# Design review: a minibinder against an Actinomycetes DUF1877 domain-containing protein

Target, the DUF1877 domain-containing protein: MSVITTYVRLRPDELAELRGLLVESPAEALEYADDLRMDDRGMDSGKAWDGLRHLLAKLAPPVDVISGGEPLTAGAWSADAPRLLTAEQVTAAAHFLSGTPFTSLARHYDPAELTLANVYPEAIWDEDWALEYLEDSYGNLVALFQAAAAGNEPIILWKS

Starting minibinder, 64 residues: VNASLKYRIREDLEQFMQNRLDAEERKRFRFLLYFFDYSDDEEDIEEILREFAELYREYRRRSQ

The binder meets the site with its second and third helices. Helix 2 lays aromatic side chains against target P121, I124, W129 and Y133, beside the acidic E132 and D136. Helix 3 runs past the target's N-terminus and K47 to M38, which sits among the charged target residues D34, D35, R37, D39 and D44.

Every structure and binding outcome here comes from calculation, not experiment. Each step modifies the reference, the best design so far.

## 1. F35Y/E54D

Binder F35, in helix 2, nestles among target K47, P121, I124, W129 and Y133. Binder E54, in helix 3, forms a salt bridge with target R37 near the like-charged D34. The pair is predicted to bind far more weakly and is dropped. No reliable pose emerges. An added hydroxyl may suit the largely nonpolar patch poorly, but this step cannot separate the substitutions.

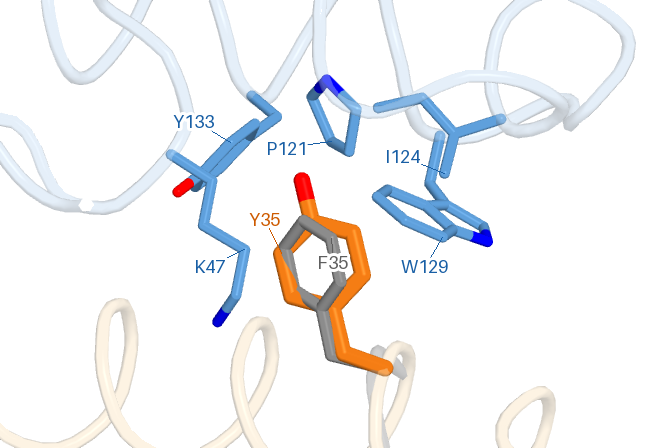
F35Y, overlaid on the earlier design's pose, with the old side chain gray, the new one orange and target K47, P121, I124, W129 and Y133 blue. Only one of the repeated predictions is pictured each time, with dashes for its possible hydrogen bonds; the text follows the consensus of the predictions, so the two can differ.

## 2. E47V

In helix 3, binder E47 rests against target M1 and S2 and hydrogen-bonds to the S2 backbone. The calculation disfavors valine, so E47 stays. The variant's placement is uncertain, though valine's side chain cannot make that bond and is also a poorer helix former.

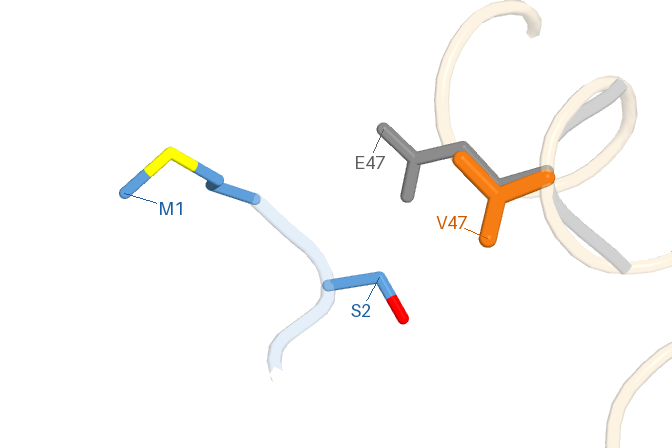
E47V beside target M1 and S2.

## 3. K27N/E54D

Binder K27, in helix 2, lies against target D136 in a salt bridge, while binder E54 pairs with target R37. This variant is expected to be a stronger binder and becomes the reference. N27 hydrogen-bonds to target D136, D54 keeps the R37 bridge but now neighbors target D44, and binder R30 gains a bridge to target E132. Either substitution could supply the benefit. Since D54 is acceptable here, F35Y is the likelier liability in step 1.

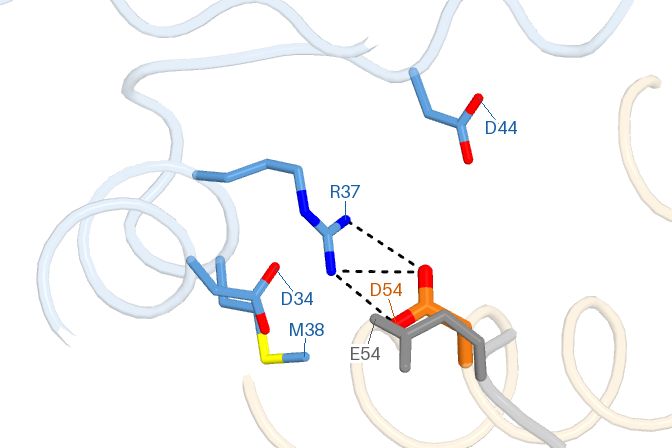
E54D with target D34, R37, M38 and D44.

## 4. E58L

Binder E58, in helix 3, bridges to target R37 and touches M38. Leucine is predicted to bind more tightly and is carried forward. It gives up the bridge and keeps the M38 contact, suggesting that a nonpolar partner for methionine is worth more here than a charge pair.

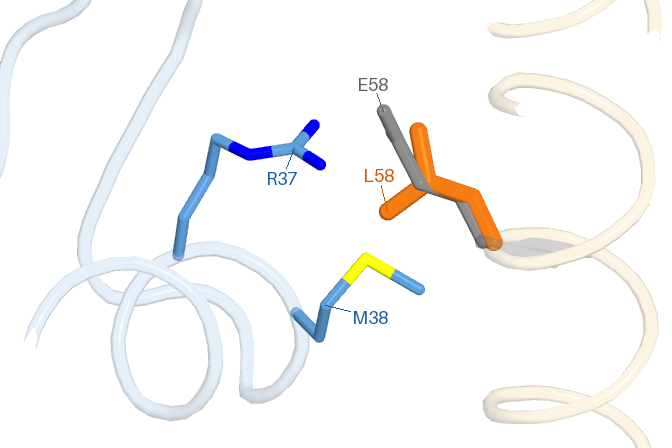
E58L next to target R37 and M38.

## 5. R61H

Near the end of helix 3, binder R61 forms salt bridges with target D35 and D39 and leans on M38. Predicted binding weakens, and arginine is retained. H61 still touches M38 and hydrogen-bonds to its backbone, but is probably too short and too weakly charged to engage the acids. Binder N27 and R28 also lose their bonds to target D136 and D44.

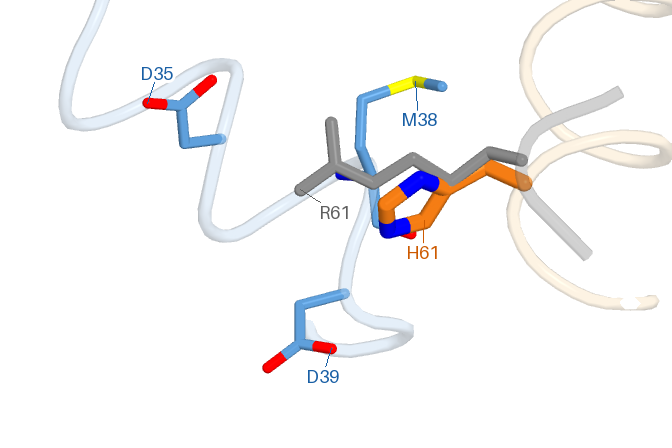
R61H with target D35, M38 and D39.

## 6. D44N/D54L

Binder D44, in helix 3, only grazes target M1. Binder D54 pairs with target R37, close to the target's own D44. The calculation strongly disfavors the combination, which is discarded. N44 remains peripheral, while L54 merely brushes target R37, M38 and D44. Binder E47 loses a hydrogen bond to target S2, and binder R61 its bridge to target D35. Removing R37's acidic partner is a plausible cause, though it is not isolated.

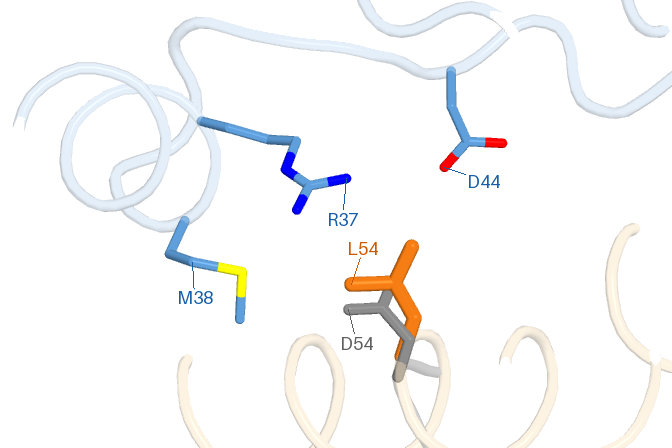
D54L among target R37, M38 and D44.

## 7. E24N/R28K

In helix 2, binder E24 hardly reaches target N140, and binder R28 bridges to target D44 near the positive R37. Tighter binding is predicted, and both substitutions enter the reference. N24 stays marginal, while K28 keeps the bridge without the close approach to R37. Reduced repulsion may explain the gain, but E24N could also contribute.

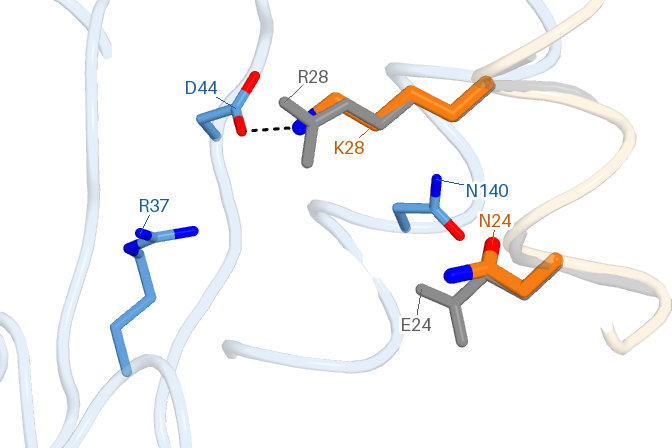
R28K and E24N with target R37, D44 and N140.

## 8. F35W/R61Y

Binder F35 occupies the patch around target W129 and Y133, and binder R61 spans target D35, M38 and D39. The variant is expected to be a weaker binder and is set aside. W35 keeps the same neighbors and adds a hydrogen bond to Y133, while binder Y38 shifts from target A123 to W129 and binder E51 approaches the like-charged target D44. Y61 touches M38 and D39 without salt bridges. Either the bulkier ring or the lost charge could be responsible.

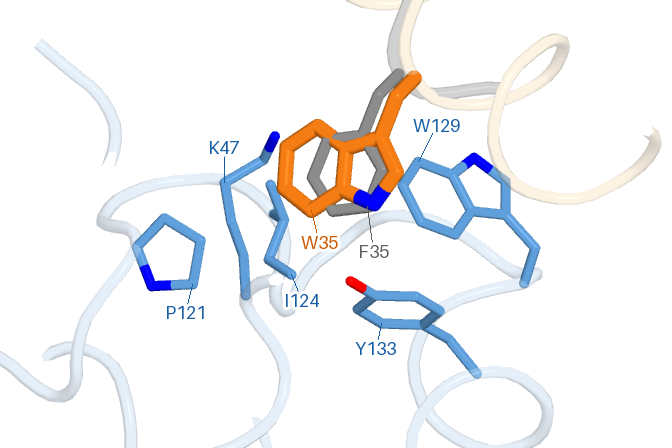
F35W against target K47, P121, I124, W129 and Y133.

## 9. N27G

Binder N27 hydrogen-bonds to target D136. Glycine is disfavored by the calculation, so asparagine remains. G27 makes no lasting contact, and its flexibility may also destabilize helix 2.

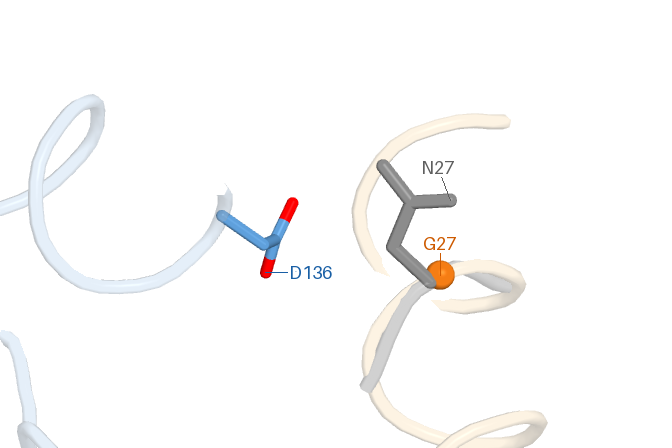
N27G opposite target D136.

## 10. F35W/E47T

Binder F35 sits in the nonpolar patch, while binder E47 touches target M1 and hydrogen-bonds to the backbone and side chain of S2. The pair is predicted to bind more weakly and is not kept. W35 again bonds to target Y133, with the same shifts of binder Y38 and E51. T47 touches S2 without hydrogen bonding, and binder R61 loses target D35. Tryptophan's extra bond rescues neither combination, although its own effect is unresolved.

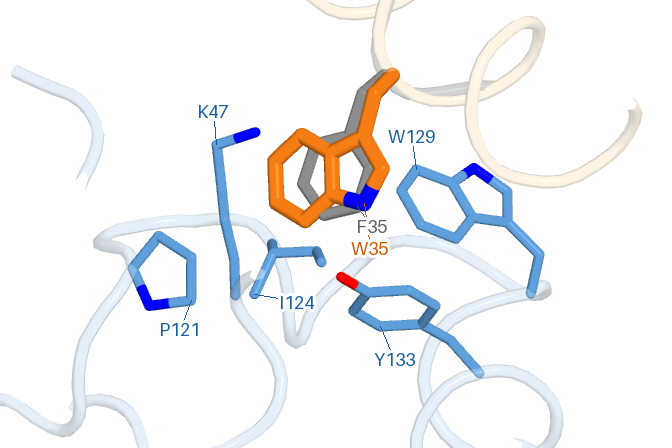
F35W surrounded by target K47, P121, I124, W129 and Y133.

## 11. R61G

Binder R61 lies across target M38 and pairs with D35 and D39. A much weaker binder is expected, and the reference stands. G61 has no stable contact. Elsewhere, binder K28 switches from target D44 to D136, N27 loses its hydrogen bond, and E47 loses packing against target S2. A new bridge from binder R62 to target D40 does not compensate. Together with step 5, this suggests that arginine's reach and charge anchor the wider interface.

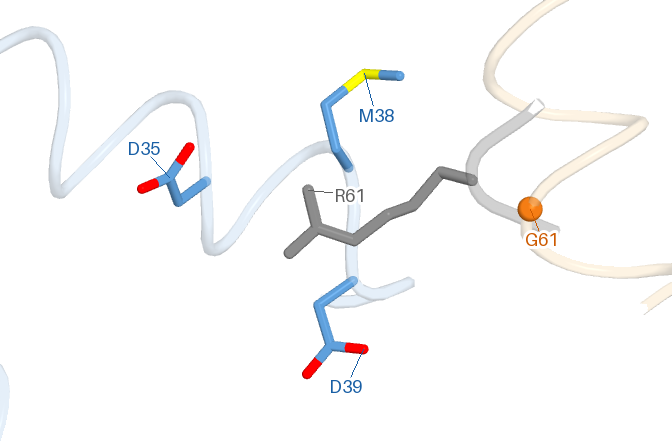
R61G facing target D35, M38 and D39.

## 12. F31H

Binder F31, in helix 2, rests on target E132, Y133 and D136. Histidine weakens predicted binding and is rejected. H31 gains a hydrogen bond to D136 but loses E132, and the bridge from binder E51 to target K47 disappears. The larger, nonpolar ring probably covers this surface better.

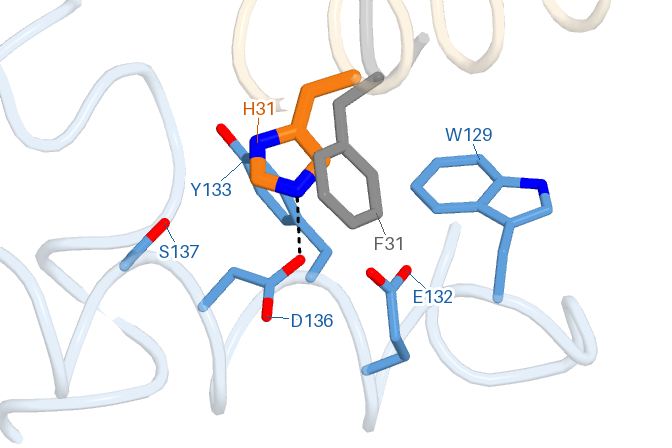
F31H with target W129, E132, Y133, D136 and S137.

## 13. Y38L

Binder Y38, in helix 2, contacts target A123 and E127 and hydrogen-bonds to the A123 backbone. The calculation favors leucine, which joins the reference. L38 leaves A123 and settles against target E127 and W129. A compact nonpolar contact with the tryptophan seems to outweigh the lost bond.

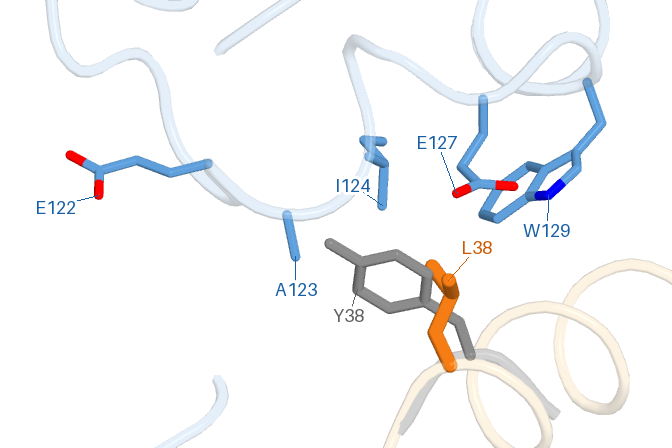
Y38L near target E122, A123, I124, E127 and W129.

## 14. F31H/D54Q

Binder F31 covers target E132, Y133 and D136, and binder D54 bridges to target R37. This variant is predicted to bind far more weakly, and neither substitution is kept. There is no dependable pose to interpret. H31 was already disfavored alone, and removing the charge at position 54 may add to the cost, consistent with step 6.

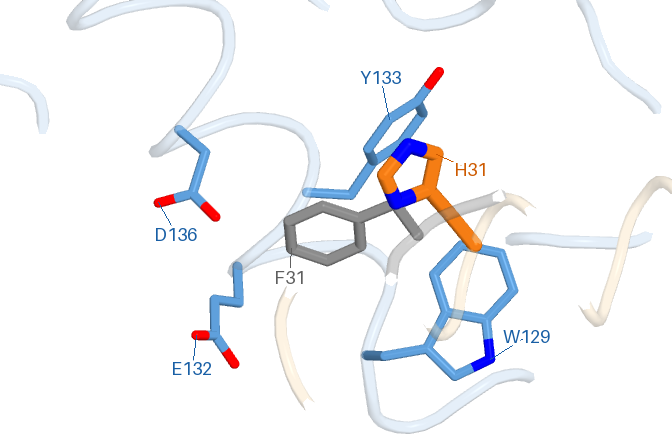
F31H beside target W129, E132, Y133 and D136.

## 15. Q15D/E47D

Binder Q15, in helix 1, has no persistent target contact, while binder E47 touches target S2 and bonds to its backbone. Predicted binding is about the same, leaving the reference unchanged. D15 stays off the interface, D47 preserves the S2 contacts, and binder D44 gains a hydrogen bond to the target M1 backbone. The shorter acid appears sufficient.

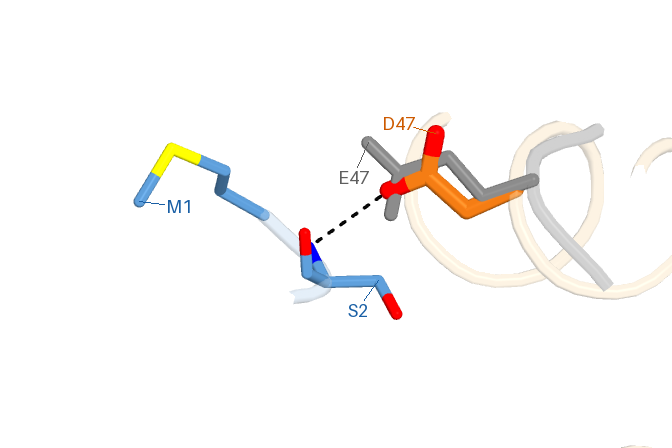
E47D alongside target M1 and S2.

## 16. R30K

Binder R30, in helix 2, forms a salt bridge with target E132. The calculation shows no clear preference, so arginine stays. K30 makes the same bridge, suggesting that either positive side chain serves.

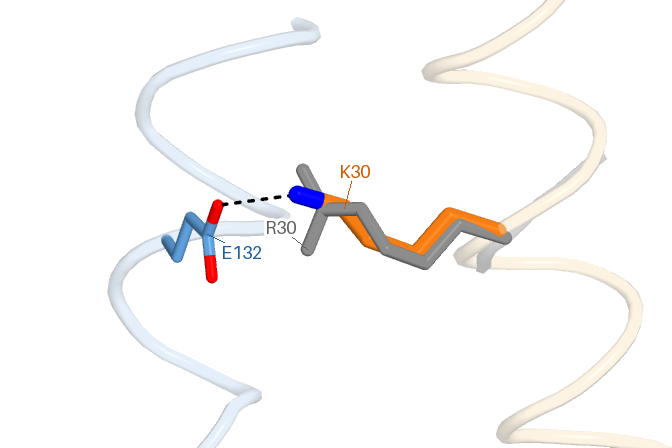
R30K opposite target E132.

## The final design and what the target wants

The best design carries E24N/K27N/R28K/Y38L/E54D/E58L. It is predicted to bind far more tightly than the start, with a confidently modelled interface.

Final sequence: VNASLKYRIREDLEQFMQNRLDANERNKFRFLLYFFDLSDDEEDIEEILREFADLYRLYRRRSQ

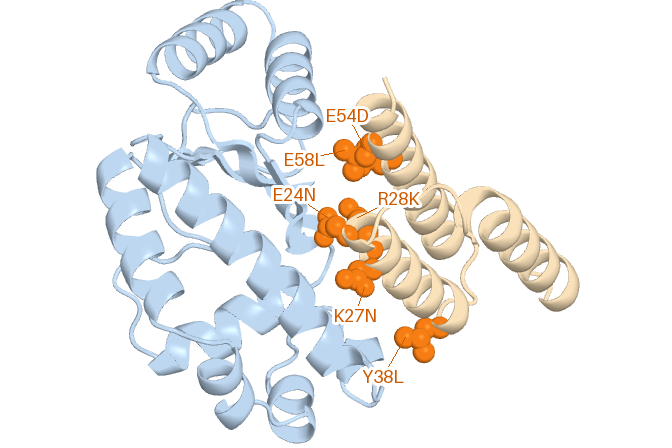
The final complex, with the target pale blue, the binder pale orange and side chains that differ from the start as orange spheres.

On binder helix 2, the predictions favor a hydrophobic face of F31, Y34, F35 and L38 over the patch around target W129 and Y133, although Y34 is never varied. Polar partners border it: binder N27 for target D136, K28 for target D44, and arginine or lysine at 30 for target E132.

On helix 3, they favor an acid at 47 for the target S2 backbone, an acid at 54 for target R37, leucine at 58 against target M38, and arginine at 61 reaching target D35 and D39. Binder E51 and R57 bridge to target K47 and D34, but alternatives are untested.

The predictions argue against histidine at binder position 31, glycine at 27, valine at 47, and histidine or glycine at 61. Larger aromatics at 35 and neutral residues at 54 also look unfavorable, though that evidence comes only from paired substitutions.